Side-chain edits in an antibody Fv against a Bartonella LysM protein

The target was a LysM peptidoglycan-binding domain-containing protein from Bartonella, possibly just one domain of it.

Target sequence: MTRGYVLVSGDTLDSVAKRYNLSVEGLRRLNQDRFFKNGFDKVTVGDTVYVPLSPVSDDMAHYLETGSSQDS

Starting Fv, with heavy and light chains each numbered sequentially: VH: EVQLVESGGGLVQPDGSLRLSCAVSGYSDDDDIIWNWIRQTPGKGLEWVASVEPDGTTTYNPSVKGRITISRDGSKNTFYLQMNSLRAEDTAVYYCAKFDFGGAAIIPGVWGQGTLVTVSS VL: DIQLTQSPSSLSASVGDRVTITCRASKSYTIFGINQLNWYQQKPGRAPKLLIYATSNLQSGVPSRFSGSGSGTHFTLTISSLQPEDFATYYCQQMYKKILTFGQGTKVEIK

In silico complex, binder last:
């Protein structure tokens, strides 16, 4: 389960990912099914990304980082 | 205003190759855009073929993956569709289209006039 | 994958009629609660022209007699008073995980 999170001043992809026990790659994978205007790596204040509802387990963090289909 | 013009269509033999071009004009410096190829046949209607994002990420219809490649040149003005191992079912009018961002919405507002590809027996 | 089914496949109508076309998606899909369901008009020999984006937003330059609505898996395009220039084929289109799918079209003909 995910929700939209709007980046605010002071946020980075690393800081947002860390908040949910994710790597940046894990956060990217949660967002891989979206078009981004400037690409995922260039999201900035005011852009929206999918985040989990709460920090994920270590097993889930590893799963998201190592990659597989997450949408079935 | 942005205009898209397709070219490169024509008659090609089965298992042949063809490269379509989409020329873009009237384009501003606010040019973070998703570029698309969409094709149309009388029997199958409209079918999306491929997209390329500003960062170079490509997405393909599974039906064409491995045979068709979308790309852009080093400029912002021309996009390509390289088609290999062509089959009769690839016969269609091919459109290029520009998708813009409107907040969370994607706005597919600008299309070219199309170029016909005919794969003969 | 999402499959889109339009209803009806064709219809005959007179100038001034209210016309409603439906589009059913095989799955529900949104981006931040917004259905990415678009409607196009196409006349013979021409490219599709966008009418409605994201379910209900009227594209610039499109007459206000066109409107869109729906949610989930059920969407409609309505022409409140059909004009002579509206005789065309209409398509719905949805985006699902960067994959674009079109409906089979609805041909609107003069009665």
């Amino acid at each position: 389960m995910t929700r939209g999170y709007v980046l605010v001043s002071g946020d980075t992809l690393d800081s947002v990912a860390k908040r949910y026990n994710l790597s940046v790659e894990g956060l990217r994978r949660l967002n891989q099914d979206r078009f981004f205007k400037n690409g995922f790596d260039k999201v900035t204040v005011g852009d929206t990304v999918y985040v989990p509802l709460s920090p994920v387990s270590d097993d889930m963090a590893h799963y998201l980082e190592t990659g597989s289909s997450q949408d079935s | 205003e942005v205009q898209l013009v397709e070219s490169g269509g024509g008659l090609v033999q089965p298992d042949g190759s063809l490269r379509l071009s989409c020329a873009v004009s009237g384009y501003s410096d606010d040019d973070d855009i998703i570029w698309n190829w969409i094709r149309q046949t009388p029997g199958k209607g409209l079918e999306w073929v491929a997209s390329v994002e500003p960062d170079g990420t490509t997405t393909y219809n599974p039906s064409v993956k491995g045979r068709i490649t979308i790309s852009r040149d080093g400029s912002k003005n021309t996009f390509y569709l390289q088609m290999n191992s062509l089959r009769a079912e690839d016969t269609a009018v091919y459109y290029c289209a520009k998708f813009d961002f409107g907040g969370a919405a994607i706005i597919p507002g600008v299309w070219g006039q199309g170029t016909l590809v005919t794969v003969s027996s | 994958d999402i499959q889109l089914t339009q209803s009806p496949s064709s219809l005959s109508a007179s100038v001034g009629d209210r016309v409603t076309i439906t589009c059913r998606a095989s799955k529900s899909y949104t981006i931040f609660g917004i259905n990415q369901l678009n409607w196009y008009q196409q006349k013979p020999g021409r490219a599709p022209k966008l009418l409605i984006y994201a379910t209900s937003n009227l594209q610039s330059g499109v007459p206000s007699r066109f409107s869109g609505s729906g949610s989930g898996t059920h969407f409609t395009l309505t022409i409140s008073s059909l004009q002579p220039e509206d005789f065309a084929t209409y398509y719905c289109q949805q985006m699902y995980k960067k994959i674009l799918t079109f409906g089979q079209g609805t041909k609107v003909e003069i009665k």

Every statement about binding here rests on a prediction of the interface, so structures and outcomes alike were computed, not measured.

The first candidate carried light Y96P in CDR-L3. The starting design, which served as the reference, could not be placed reliably on the target, so the tyrosine had no known partners. The candidate ranked lower, and its placement was equally uncertain. Proline restricts the backbone and removes an amide hydrogen, which may have distorted the loop.

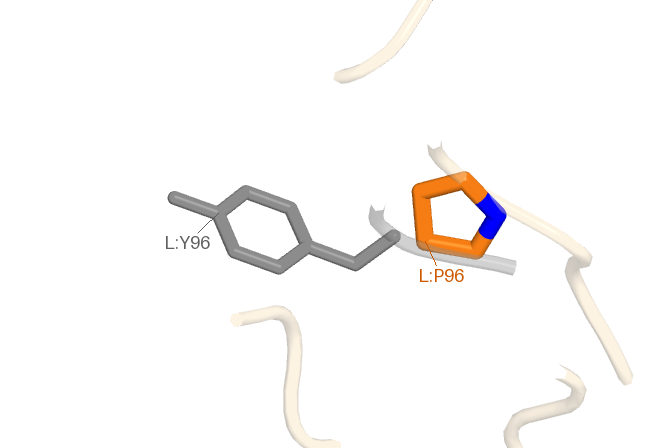
Light Y96P, with the old binder laid onto the new pose, the old side chain gray and the new one orange; target residues, blue in close-ups, are too distant to appear. Each close-up shows one of several predicted models, with close polar atoms joined by dashes; some don't hold up in repeat predictions, and the text doesn't count them.

Light K98R exchanged one positive side chain in CDR-L3 for another, at a position whose contacts were also unknown. Predicted binding was weaker. No dependable pose emerged to explain why, but keeping the charge was evidently not enough; arginine's broad, flat tip may have fitted less well than lysine's small amine.

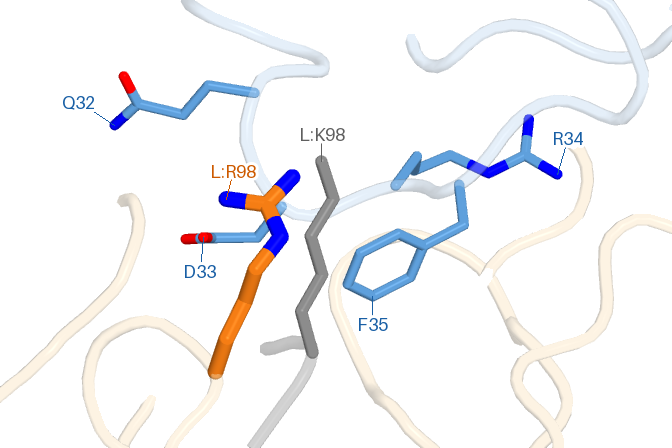
Light K98R with target Q32, D33, R34 and F35.

Light K98L replaced the same lysine with a branched hydrocarbon. This candidate came out behind in the prediction, again without a settled pose. Since neither another cation nor a hydrophobic residue could stand in, the position may have needed lysine's combination of a slender chain and a charged end.

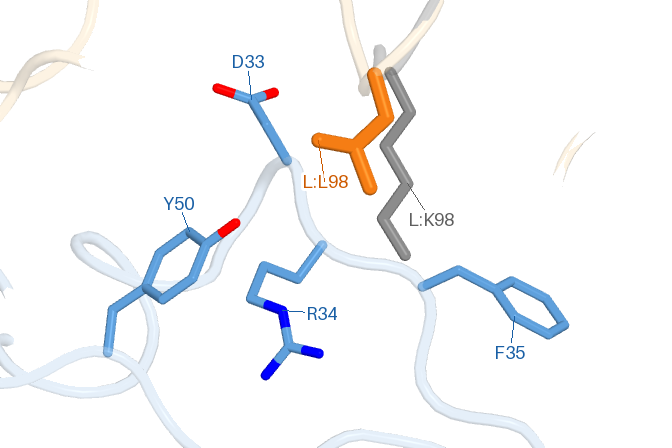
Light K98L with target D33, R34, F35 and Y50, the old binder laid onto the new pose.

Light K97N made the neighbouring lysine, whose partners were likewise undefined, shorter and neutral. Predicted affinity fell. Lost reach or lost charge could have been responsible, but the complex was too uncertain to tell.

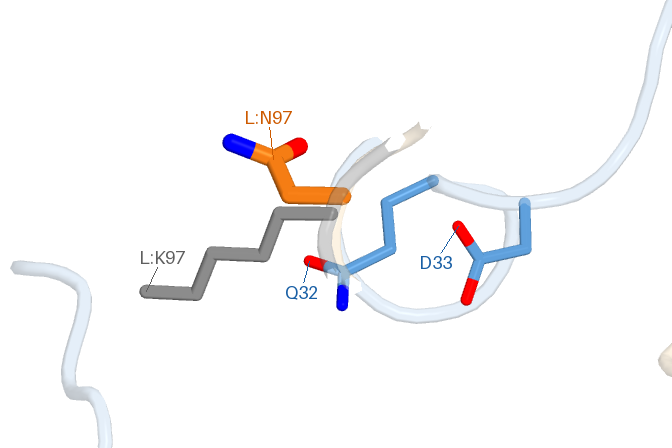
Light K97N with target Q32 and D33, the old binder superimposed on the new pose.

In CDR-L1, light F32W enlarged an aromatic ring that had no assignable contacts. It ranked worse than the reference and left the placement unresolved. The indole may have been too bulky, although no reliable contacts supported that reading.

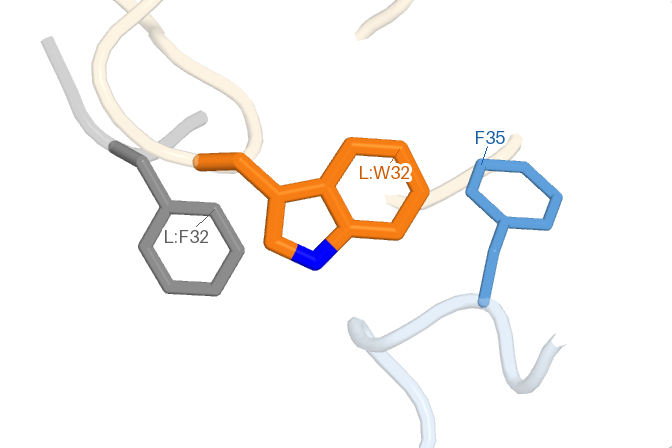
Light F32W with target F35, the old binder laid onto the new pose.

Heavy I34S put a small polar residue in place of a CDR-H1 isoleucine, also without known partners. The candidate ranked lower, so the starting design remained the reference. With no trustworthy pose, the loss of hydrophobic bulk was only a possible explanation.

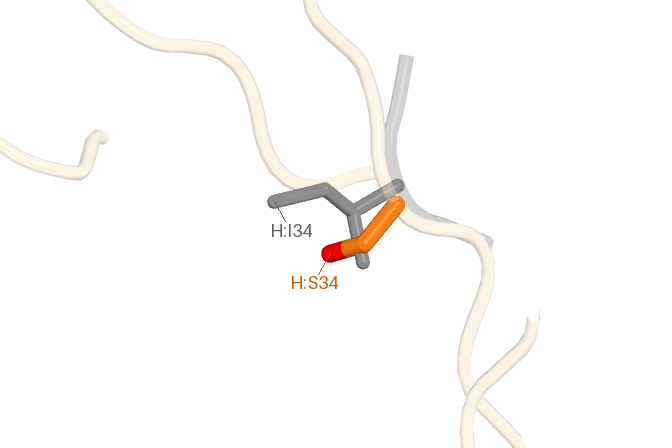
Heavy I34S, with the old binder overlaid on the new pose and no target residue near enough to draw.

One position along, heavy W35M traded a large, rigid tryptophan of unknown contacts for a flexible methionine. Predicted binding was stronger, and this candidate became the reference. The methionine made no consistent contact with the target, so the benefit was probably indirect, perhaps through the way CDR-H1 settled against the neighbouring loops.

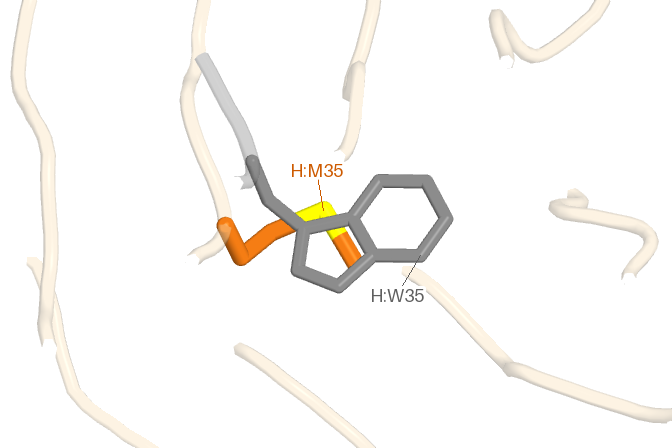
Heavy W35M, with no target residue near enough to draw.

Heavy A104N was then made in CDR-H3, where the alanine had no regular contact with the target. The candidate ranked higher, and the edit was carried forward. Asparagine just reached target R34 and T48. Its longer side chain, able to donate and accept hydrogen bonds, plausibly suited these polar residues better than a methyl group did.

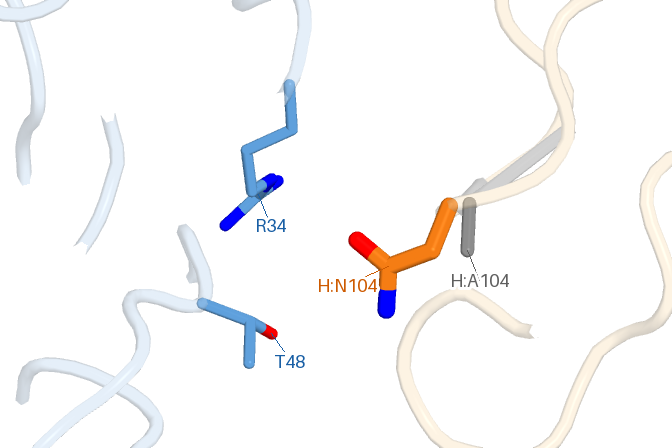
Heavy A104N with target R34 and T48.

Light I31L altered a CDR-L1 isoleucine that grazed target R34 and Y50. Predicted affinity fell sharply, and the edit was not kept. The model could no longer place the binder with confidence. Leucine differs from isoleucine only in where it branches, so this reference seemed very sensitive to shape here, though no contacts were available to explain the size of the drop.

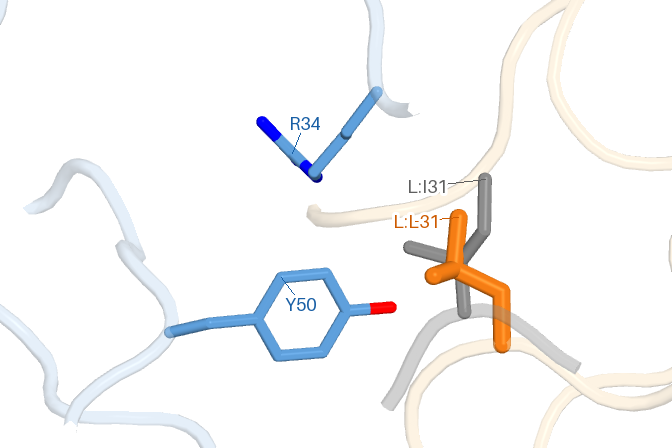
Light I31L with target R34 and Y50.

In CDR-H2, heavy E53L replaced a glutamate that lay against target F35. This candidate came out far behind in the prediction. The binder adopted a different pose, with the leucine against target Y63 and L64. A hydrophobic residue might seem a natural partner for phenylalanine, but removing the charge may have made a competing hydrophobic patch more attractive.

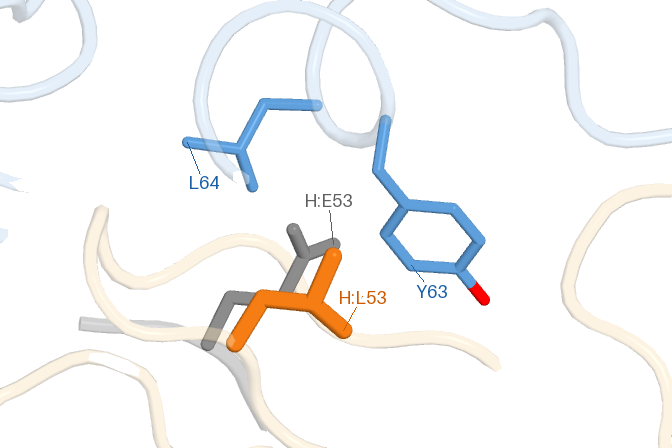
Heavy E53L with target Y63 and L64, the old binder laid onto the new pose.

Light Y29D changed a CDR-L1 tyrosine that lightly brushed target D33. It ranked worse. The aspartate held no lasting contact with the target. A negative charge near target D33 was probably unwelcome, and the lost ring may also have supported the loop.

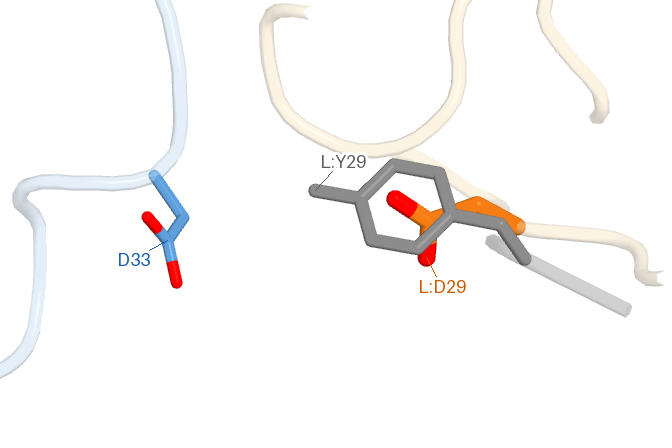
Light Y29D with target D33.

Light M95I placed a shorter, branched side chain in CDR-L3, where methionine had rested on target F35. Predicted affinity rose, and the edit joined heavy W35M/A104N in the reference. Isoleucine only skimmed target F35, while heavy F101 lost its contact with target F36 and light K97 lost its salt bridge to target D33. These contacts did not explain the gain. One possibility was that the less flexible isoleucine helped to hold the loop in shape.

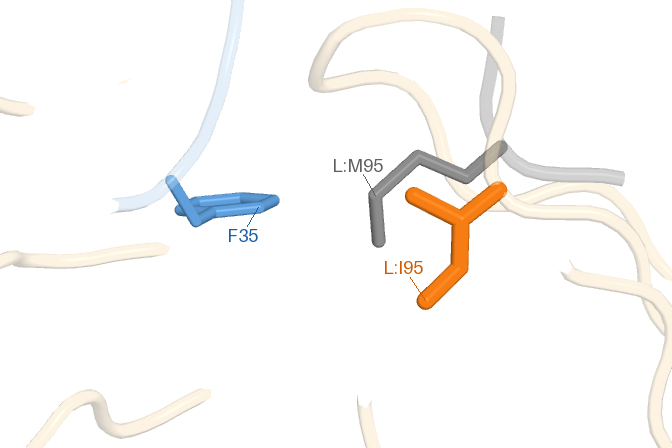
Light M95I with target F35.

Light F32Y added a hydroxyl to the CDR-L1 phenylalanine, which in this reference nestled among target G4, R34, T48, V49 and Y50. Predicted binding was weaker. The tyrosine stayed against target T48 and Y50, hydrogen-bonded to the backbone of target F35, and made a backbone hydrogen bond with target Y50, but it no longer packed with target G4, R34 or V49. Elsewhere, heavy D55 gained a salt bridge to target R28, and heavy I106 came away from target F35. The new polar bonds apparently did not repay the lost packing. Together with the earlier tryptophan, this suggested a site best fitted by a plain phenyl ring.

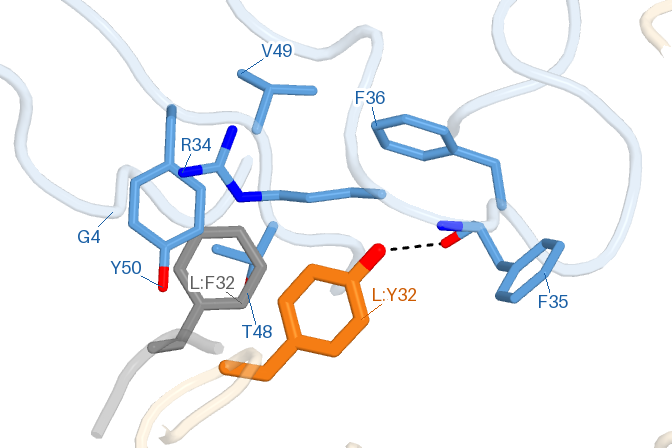
Light F32Y with target G4, R34, F35, F36, T48, V49 and Y50.

Heavy F101D put an acid in CDR-H3, where phenylalanine had leaned on target K37. The candidate ranked far lower. The aspartate still lay against that lysine, but no salt bridge appeared. Heavy I34 picked up contacts with target F36 and K37, and heavy P54 with target G39. The ring had probably covered the hydrocarbon part of the lysine, whereas a carboxylate would pay to shed water without gaining a well-placed partner.

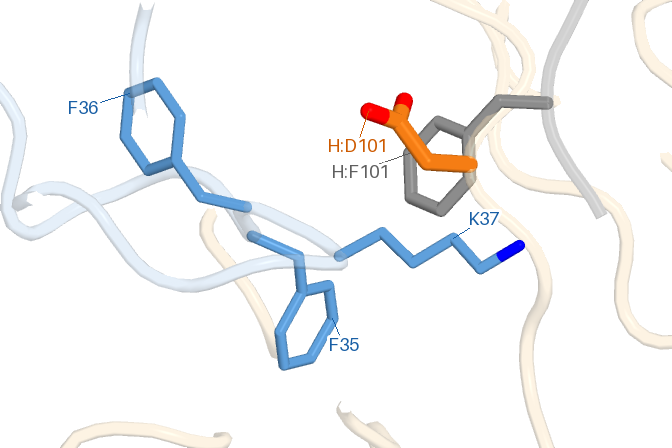
Heavy F101D with target F35, F36 and K37.

Light I31L was made on the reference that now carried light M95I, with the isoleucine at light 31 still in glancing contact with target R34 and Y50. The candidate came out ahead in the prediction and became the reference. Leucine sat more fully against both target residues, and light L100 gained a contact with target F35. Only light M95I separated this background from the one in which the same edit had ranked far worse. It may have shifted the fit of the light-chain loops enough to accommodate leucine's shape.

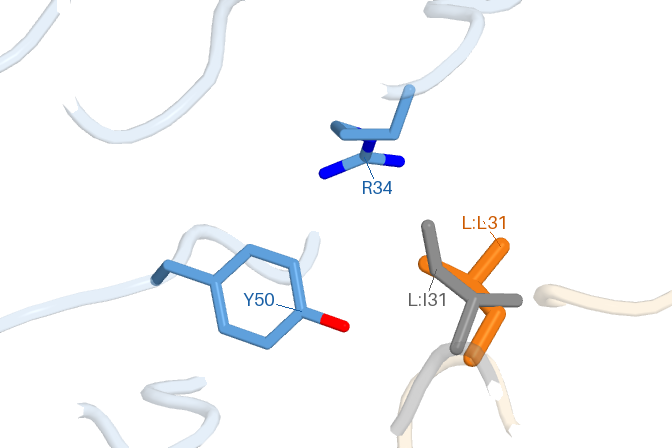
Light I31L beside target R34 and Y50.

The best design overall combined heavy W35M/A104N with light I31L/M95I. It ranked far higher than the start, and its interface was predicted with moderate confidence.

Final sequence: VH: EVQLVESGGGLVQPDGSLRLSCAVSGYSDDDDIIMNWIRQTPGKGLEWVASVEPDGTTTYNPSVKGRITISRDGSKNTFYLQMNSLRAEDTAVYYCAKFDFGGNAIIPGVWGQGTLVTVSS VL: DIQLTQSPSSLSASVGDRVTITCRASKSYTLFGINQLNWYQQKPGRAPKLLIYATSNLQSGVPSRFSGSGSGTHFTLTISSLQPEDFATYYCQQIYKKILTFGQGTKVEIK

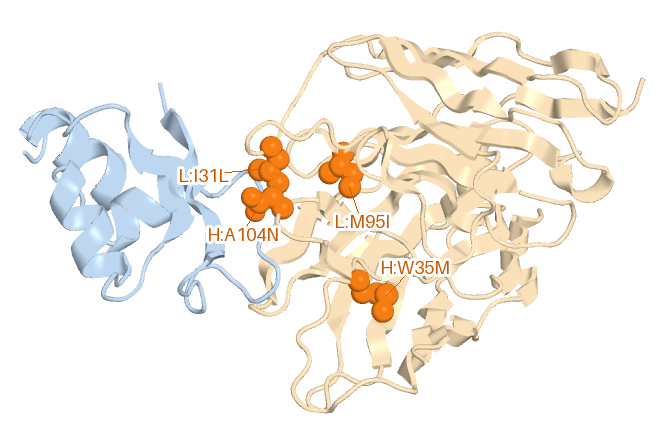
The whole final complex, with the target pale blue, the binder pale orange and the side chains that differ from the start as orange spheres.

Taken together, the predictions favored a binder that gripped the target loop from Q32 to K42 and the nearby strand residues G4 and T48 to Y50. Target F35 was the centre of the site, surrounded by heavy I34, S51, E53, F99 and I106 and by light I95, K98 and L100. That enclosure was largely hydrophobic, and isoleucine was preferred to serine at heavy 34 and to methionine at light 95. At heavy 53, however, glutamate was strongly preferred to leucine.

On the strands, the predictions favored phenylalanine at light 32 over tyrosine or tryptophan, and leucine at light 31 only once light I95 was present. Asparagine suited heavy 104, where it hydrogen-bonded to target T48 in the final model. Near target D33, the preferred residues were tyrosine at light 29 and lysines at light 97 and 98, with light K98 also bonding to the backbone of target Q32. Target K37 was better served by the ring of heavy F101 than by an opposite charge. Heavy D32 formed a salt bridge with target K42 and, like heavy P54, lay against target N38, although neither binder position was varied. Away from direct contact, methionine ranked above tryptophan at heavy 35.

The predictions argued against aspartate at light 29 or heavy 101, proline at light 96, and giving up close packing for extra polar bonds. They also showed that the ranking of an edit could depend on the residues already in place around it.